Researcher: This site on the Gnk2-homologous domain of Arabidopsis thaliana cysteine-rich receptor-like protein kinase 14 mixes aromatic, aliphatic and polar side chains across strands and loops. How does a 91-residue minibinder cover the greasy parts without leaving polar groups short of partners?

The target is: AEPHFYIHNVDDITSNLTEFDQVWEELARRMIASTTSPSSKRKYYAADVAALTAFQIIYALMQCTPDLSLEDCHICLRQSVGDYETCCNGKQGGIVYRASCVFRWELFPF

The starting binder is: QVILLASGAPFAALFTPEIVDDMLGNLREALEEIGPPKDEAELAERGRRFLRDQIFLLASSYPGFDRNDPEHQRVLDEIADALMRRWEAAQ

A model of the two together, with the target as the first chain:
């Protein structure tokens, strides 16, 4: 198992957590597809946003290092999304580092 | 030309010319797509952060890398500085 490392925003979500998790999961799923698109020559990133409320937007970034195959990038990012429950449940943002990929989200542009 | 590094940082061998070329090849387009920078100074700052993350992620794949070792962190910064200089010279 490769080491991973995470940092989370200290602030809790103040809105409906169930709605946050649904928006976050759809955003993450969409971004994995974008990052690992076979039609892209860009190895490997995606940036995207999702509206959470009328006043809050989730900003997110996914990256893999260019030495990975497309399949290994996909696996790494799926594992990083899975780390959410451990690292970052209920937080306004987080960064999950793994040995060859990173997933970050925040409620502010970065 | 890749960075000459302290003898305690063997993960530097991972930064081959091919890997470095991949990291630098799309950097401007990636940064503009993620969020357009307002000027060249912001572009450089965000470019360095993007590269620093890439460097850290790759180094983390090396079995002896220790993210808590200040010498390893310093070497990553040296690599980032060298790659930024190479990228800026090619712009």
């Amino acid at each position: 198992a490769e080491p991973h490392f995470y940092i989370h925003n200290v602030d809790d979500i103040t809105s409906n957590l169930t709605e946050f998790d649904q928006v976050w999961e759809e955003l993450a799923r969409r971004m994995i597809a974008s990052t690992t698109s076979p039609s892209s020559k860009r190895k490997y990133y995606a940036a995207d946003v999702a509206a959470l409320t009328a006043f809050q937007i989730i900003y997110a970034l996914m990256q893999c290092t260019p030495d990975l195959s497309l399949e290994d990038c996909h696996i790494c990012l799926r594992q990083s999304v899975g780390d959410y429950e451990t690292c970052c449940n209920g937080k306004q943002g987080g960064i999950v580092y793994r040995a060859s990929c990173v997933f970050r989200w925040e409620l502010f542009p970065f | 030309q890749v960075i000459l590094l302290a003898s305690g940082a063997p993960f530097a061998a991972l930064f081959t010319p091919e890997i470095v070329d991949d990291m630098l090849g799309n950097l401007r387009e990636a940064l503009e797509e993620i969020g357009p920078p307002k000027d060249e100074a912001e572009l450089a700052e965000r470019g360095r952060r993007f590269l620093r993350d890439q460097i850290f992620l790759l180094a983390s794949s090396y079995p002896g890398f220790d993210r808590n070792d200040p010498e390893h962190q310093r070497v990553l910064d040296e690599i980032a500085d060298a790659l930024m200089r190479r990228w800026e010279a090619a712009q």

Modeller: We can compare variants with the parent, meaning the best design so far. All structures and outcomes here are computed predictions, and none is confirmed by experiment.

Researcher: What does Q54Y, in the binder's fourth helix, do?

Modeller: It comes out behind in the prediction. Glutamine hydrogen-bonds to target Q63 and the backbone of C64, whereas the tyrosine variant cannot be placed with confidence. A bulky phenol probably cannot reproduce the amide's bonding geometry.

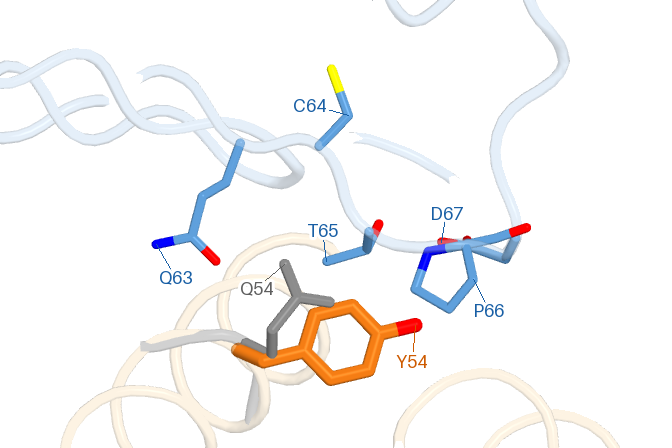
Q54Y laid onto the parent's pose, with the old side chain gray, the new one orange, and target Q63, C64, T65, P66 and D67 blue. Only one of the repeated predictions is pictured each time, with dashes for its possible hydrogen bonds; the discussion ignores those that don't recur across predictions.

Researcher: And D22N, in the third helix?

Modeller: Predicted affinity falls. The aspartate rests against target P66, and with asparagine the binding arrangement becomes uncertain. The two are similar in size, so the charge may matter, although a proline contact doesn't explain why.

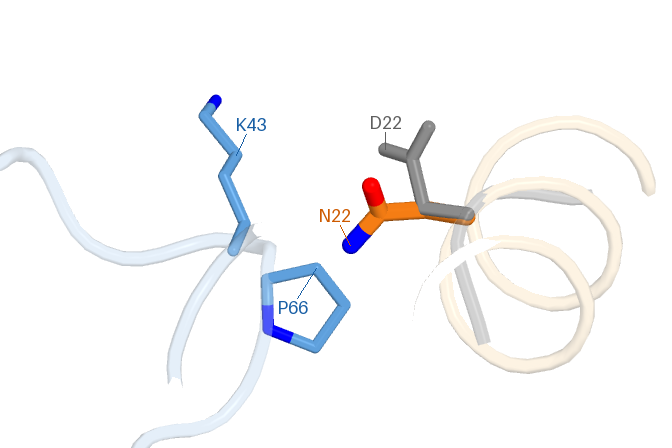
D22N superposed on the parent's pose, near target K43 and P66.

Researcher: What about L58N, in the fourth helix?

Modeller: It is predicted to bind worse. Leucine lies against target T65, and no reliable pose emerges with asparagine. A polar amide is plausibly a poor substitute for that nonpolar packing surface.

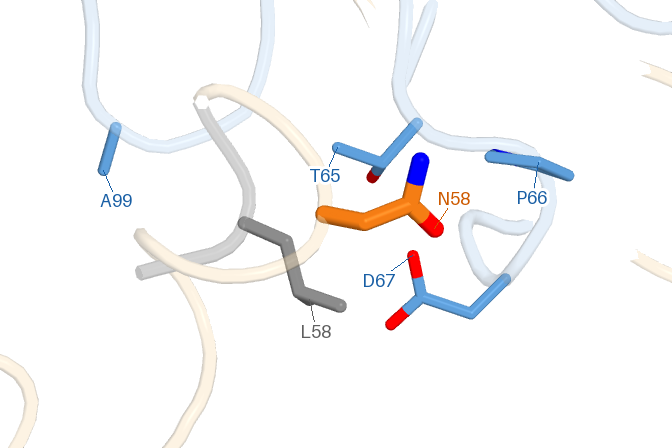
L58N with target T65, P66, D67 and A99.

Researcher: How does A30W fare, in the third helix?

Modeller: It is expected to be a weaker binder. Alanine's methyl group touches target Y45, while the tryptophan variant has no dependable placement. The double ring may be too large to fit there.

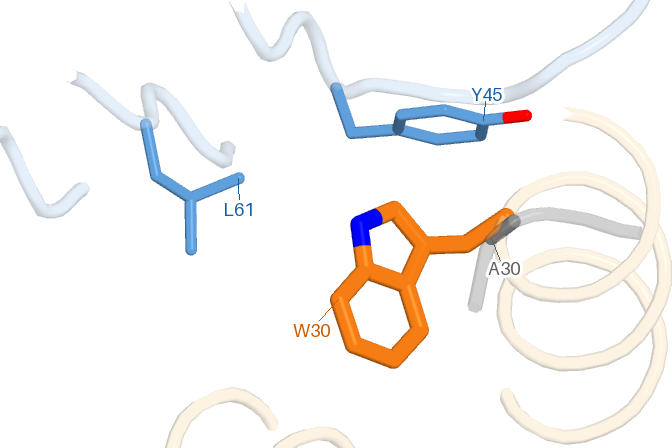
A30W laid onto the parent's pose, beside target Y45 and L61.

Researcher: Back at binder position 22, what does D22M give?

Modeller: Predicted affinity is lower. The pose is too uncertain to say whether methionine keeps the contact with target P66. Both it and asparagine remove the carboxylate, which suggests that group is useful here.

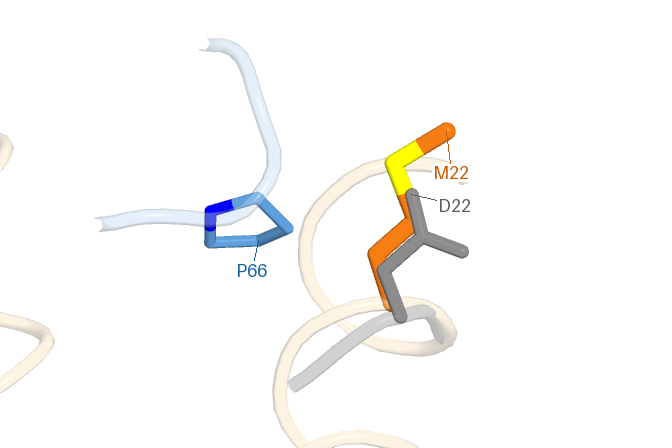
D22M overlaid on the parent's pose, next to target P66.

Researcher: And L57Y, in the fourth helix?

Modeller: That variant comes out behind in the prediction. Leucine nestles among target T65, S100, C101 and V102, and tyrosine leaves the docking unresolved. Its hydroxyl may be hard to accommodate in that spot.

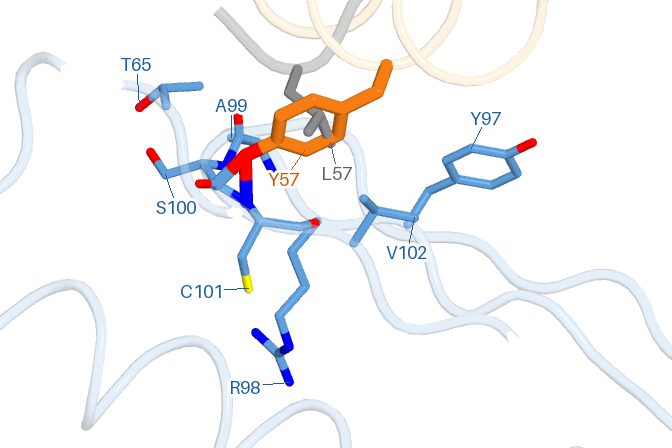
L57Y among target T65, Y97, R98, A99, S100, C101 and V102.

Researcher: What happens with A30S?

Modeller: Predicted affinity falls. Alanine's contact with target Y45 gives way to a complex with no trustworthy arrangement. Serine perhaps adds polarity without enough reach to find a partner.

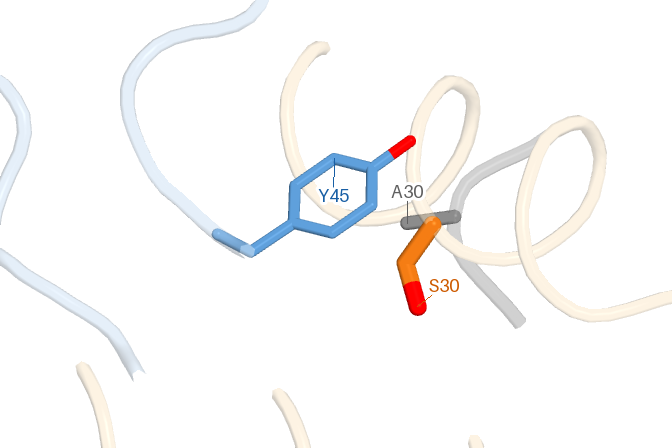
A30S placed on the parent's pose, beside target Y45.

Researcher: And A30H?

Modeller: Predicted affinity rises sharply, and this becomes the parent. Histidine keeps the packing against target Y45, hydrogen-bonds to it, and reaches target F110, both packing against that residue and bonding to its backbone. A compact ring with two nitrogens seems to supply a combination of fit and polarity that serine and tryptophan lack.

The surroundings shift too. Binder D22 gains a backbone hydrogen bond with target R42, and binder E29 packs against that arginine. Binder E33 trades its salt bridge to R42 for contact with target A47, while binder F50 leaves target Q63.

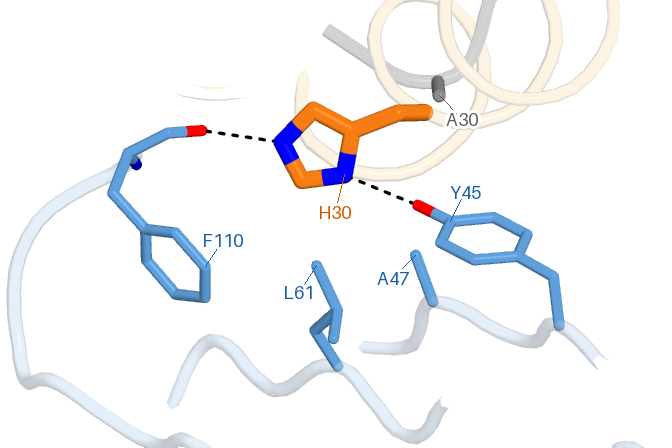
A30H with the old binder laid onto the new pose, showing target Y45, A47, L61 and F110.

Researcher: With H30 in place, what does Q54E do?

Modeller: It is predicted to bind far worse. In this parent, glutamine both touches and hydrogen-bonds to target Q63, but glutamate yields no convincing pose. The shape is nearly unchanged, so the likely trouble is the lost hydrogen-bond donor or the added charge.

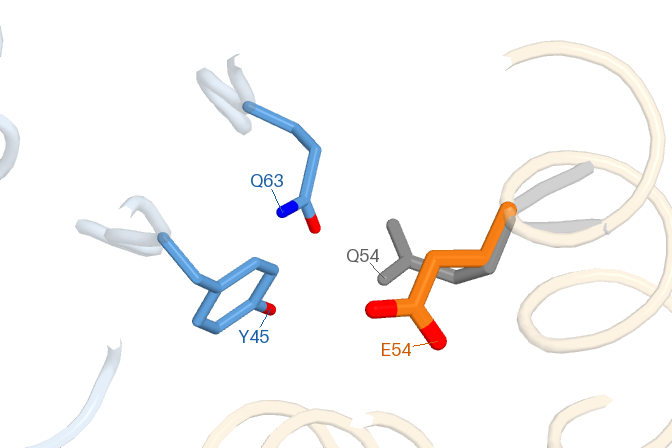
Q54E superposed on the parent's pose, with target Y45 and Q63.

Researcher: How about F56W, in the fourth helix?

Modeller: Predicted affinity is much lower. Phenylalanine touches both target F5 and Y97, and tryptophan keeps only Y97. Binder D53 gains a hydrogen bond to that tyrosine, but binder L57 loses contact with it. The larger ring appears to disturb packing that the new bond cannot replace.

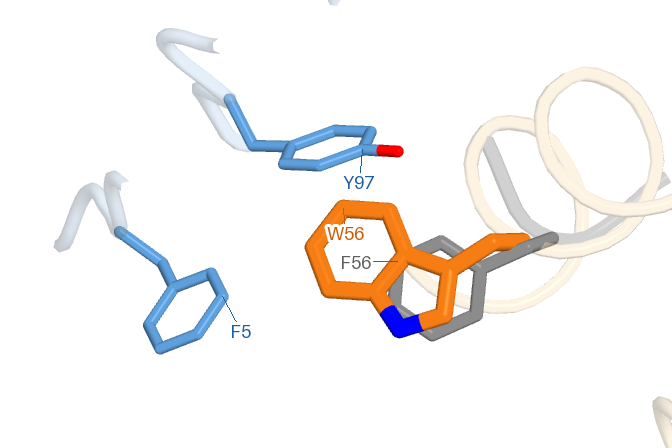
F56W beside target F5 and Y97.

Researcher: What does I34F do, in the third helix?

Modeller: It comes out ahead in the prediction and is carried forward. Isoleucine meets target A47, Y59 and P109, and phenylalanine keeps these while adding V49, A60 and F110. Binder S61 also picks up target T65. The broad ring probably fills this largely nonpolar patch more completely.

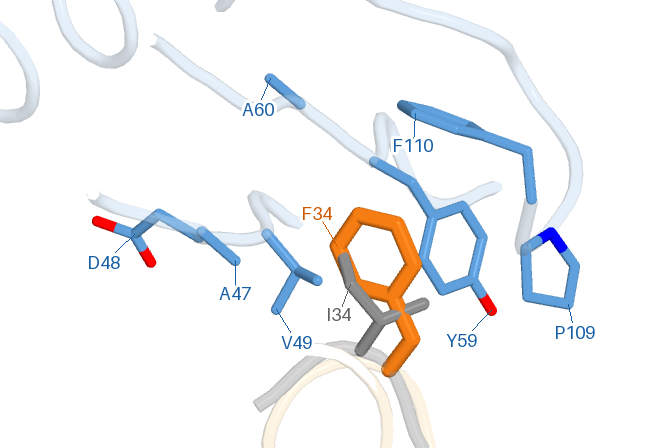
I34F among target A47, D48, V49, Y59, A60, P109 and F110.

Researcher: On the A30H/I34F parent, what about F56L?

Modeller: It is expected to be a weaker binder. Leucine holds neither target F5 nor Y97 consistently. Binder L57 also loses target Y97 and binder S61 loses target T65, though binder E29 gains target Y45. Taken with tryptophan, this suggests that phenylalanine has the size and shape to span the two target rings.

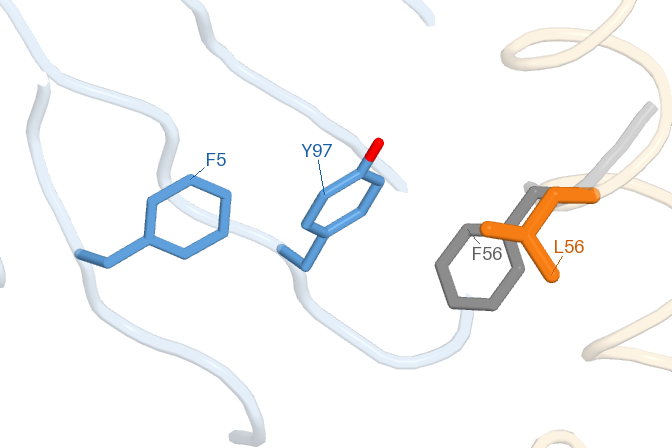
F56L with target F5 and Y97.

Researcher: And I55A, next door in the fourth helix?

Modeller: Predicted affinity is higher, so the change joins the parent. Neither side chain makes a lasting contact with the target, and elsewhere binder L57 merely loses target S100. The contacts don't explain the gain, though an indirect effect on how the helix sits is possible.

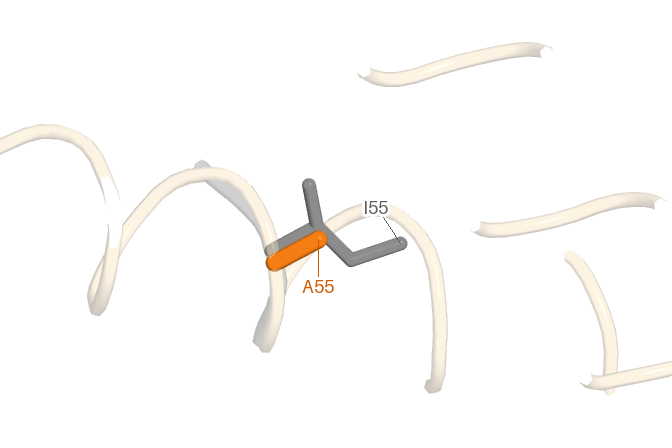
I55A, with no target residue near enough to be drawn.

Researcher: The parent now carries A30H/I34F/I55A. What does N26A do, in the third helix?

Modeller: Predicted affinity falls steeply. Asparagine hydrogen-bonds to target R42 and leans on Y45, while alanine only grazes them. Binder D22 and E29 both gain salt bridges to that arginine, but these apparently cannot make up for the amide's bond and packing.

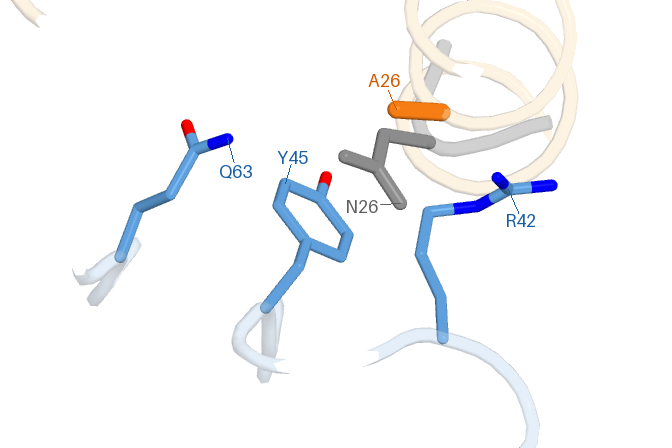
N26A near target R42, Y45 and Q63.

Researcher: What about F50Y, in the fourth helix?

Modeller: It comes out far behind in the prediction. Either ring lies against target Y45 and L61, so the visible differences are elsewhere. Binder H30 gains a backbone hydrogen bond with target Y45, and binder R46 loses its bond to the backbone of target F110. The added hydroxyl may unsettle this network or be costly to bury.

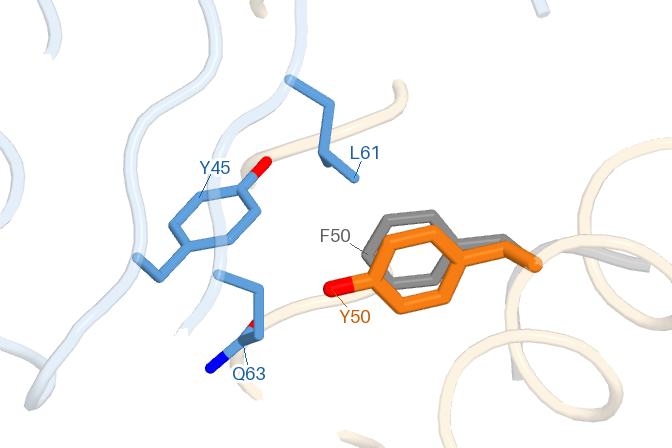
F50Y with target Y45, L61 and Q63.

Researcher: And E33I, in the third helix?

Modeller: Predicted affinity is about the same, and the parent stays. Glutamate touches target A47 and sits near the like charge of target D48. Isoleucine packs against both, and binder S61 gains a backbone-to-backbone hydrogen bond with target A99. Removing the apparent repulsion brings no clear benefit, so it may cost little to begin with.

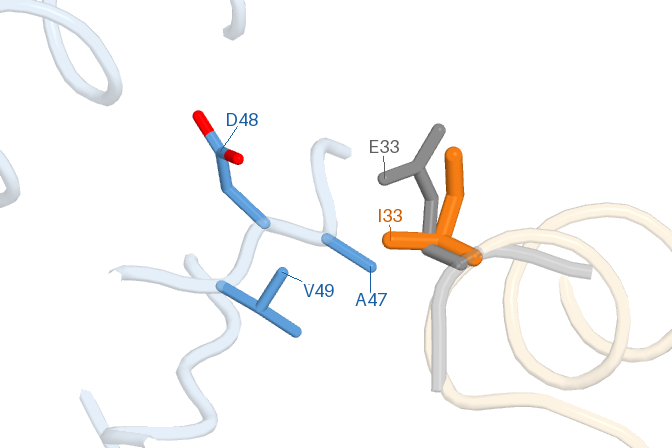
E33I beside target A47, D48 and V49.

Researcher: How does L57F compare?

Modeller: It comes out roughly level in the prediction and isn't kept. Leucine contacts target Q63, T65, Y97, C101 and V102, and phenylalanine adds C64 and S100. However, binder F50 loses target L61 and binder L58 loses target T65, so gains and losses may cancel. A ring can apparently fit, which points to the hydroxyl as the problem in L57Y, although that variant has a different parent.

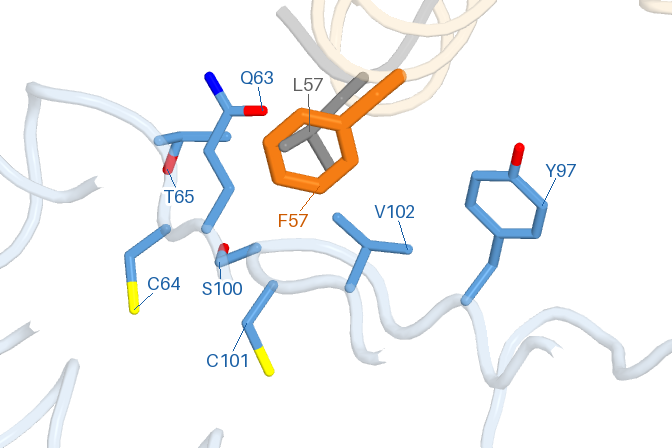
L57F among target Q63, C64, T65, Y97, S100, C101 and V102.

Researcher: What does H30F do?

Modeller: It is expected to be a much weaker binder. Phenylalanine touches target L61 and F110, but gives up the packing against Y45 and the hydrogen bonds to Y45 and the F110 backbone. A new salt bridge from binder E29 to target R42 doesn't compensate. Histidine's value therefore seems to depend on its nitrogens as well as its flat shape.

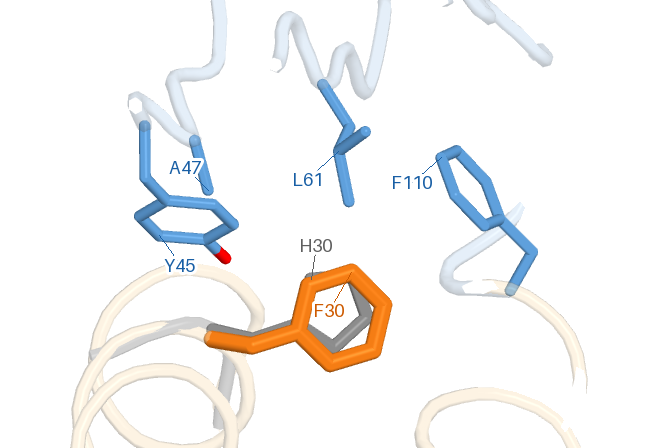
H30F with target Y45, A47, L61 and F110.

Researcher: Which design is best overall?

Modeller: The one carrying A30H/I34F/I55A, which is predicted to bind far better than the start and has a confidently modelled interface.

Its sequence is: QVILLASGAPFAALFTPEIVDDMLGNLREHLEEFGPPKDEAELAERGRRFLRDQAFLLASSYPGFDRNDPEHQRVLDEIADALMRRWEAAQ

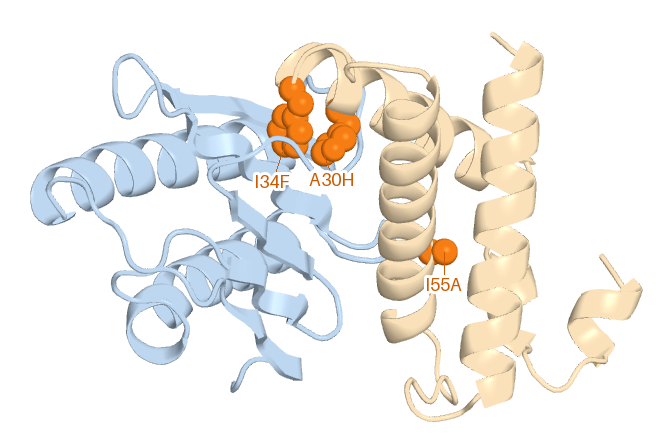
The whole final complex, with the target pale blue, the binder pale orange, and side chains that differ from the start as orange spheres.

Researcher: So what does this target want from a binder?

Modeller: The predictions favor two helices that combine fitted nonpolar packing with well-placed hydrogen bonds. On the binder's third helix, that means histidine at 30 to link target Y45 and F110, asparagine at 26 for target R42 and Y45, and phenylalanine at 34 to cover the patch around target V49, Y59 and P109. Aspartate is preferred at 22, at least in the starting design.

On the fourth helix, they favor glutamine at 54 facing target Q63, phenylalanine at 50 against target Y45 and L61, and phenylalanine at 56 against target F5 and Y97. Leucines suit 57 and 58 near target T65, and alanine is preferred to isoleucine at 55, away from direct contact. There is some latitude for isoleucine at 33 and phenylalanine at 57.

They argue against tyrosine at binder positions 50, 54 or 57, a negative charge at 54, a polar amide at 58, trimming 26 to alanine, and tryptophan or leucine at 56. At 30, neither a small polar group nor aromatic bulk alone matches a compact ring that can both pack and hydrogen-bond.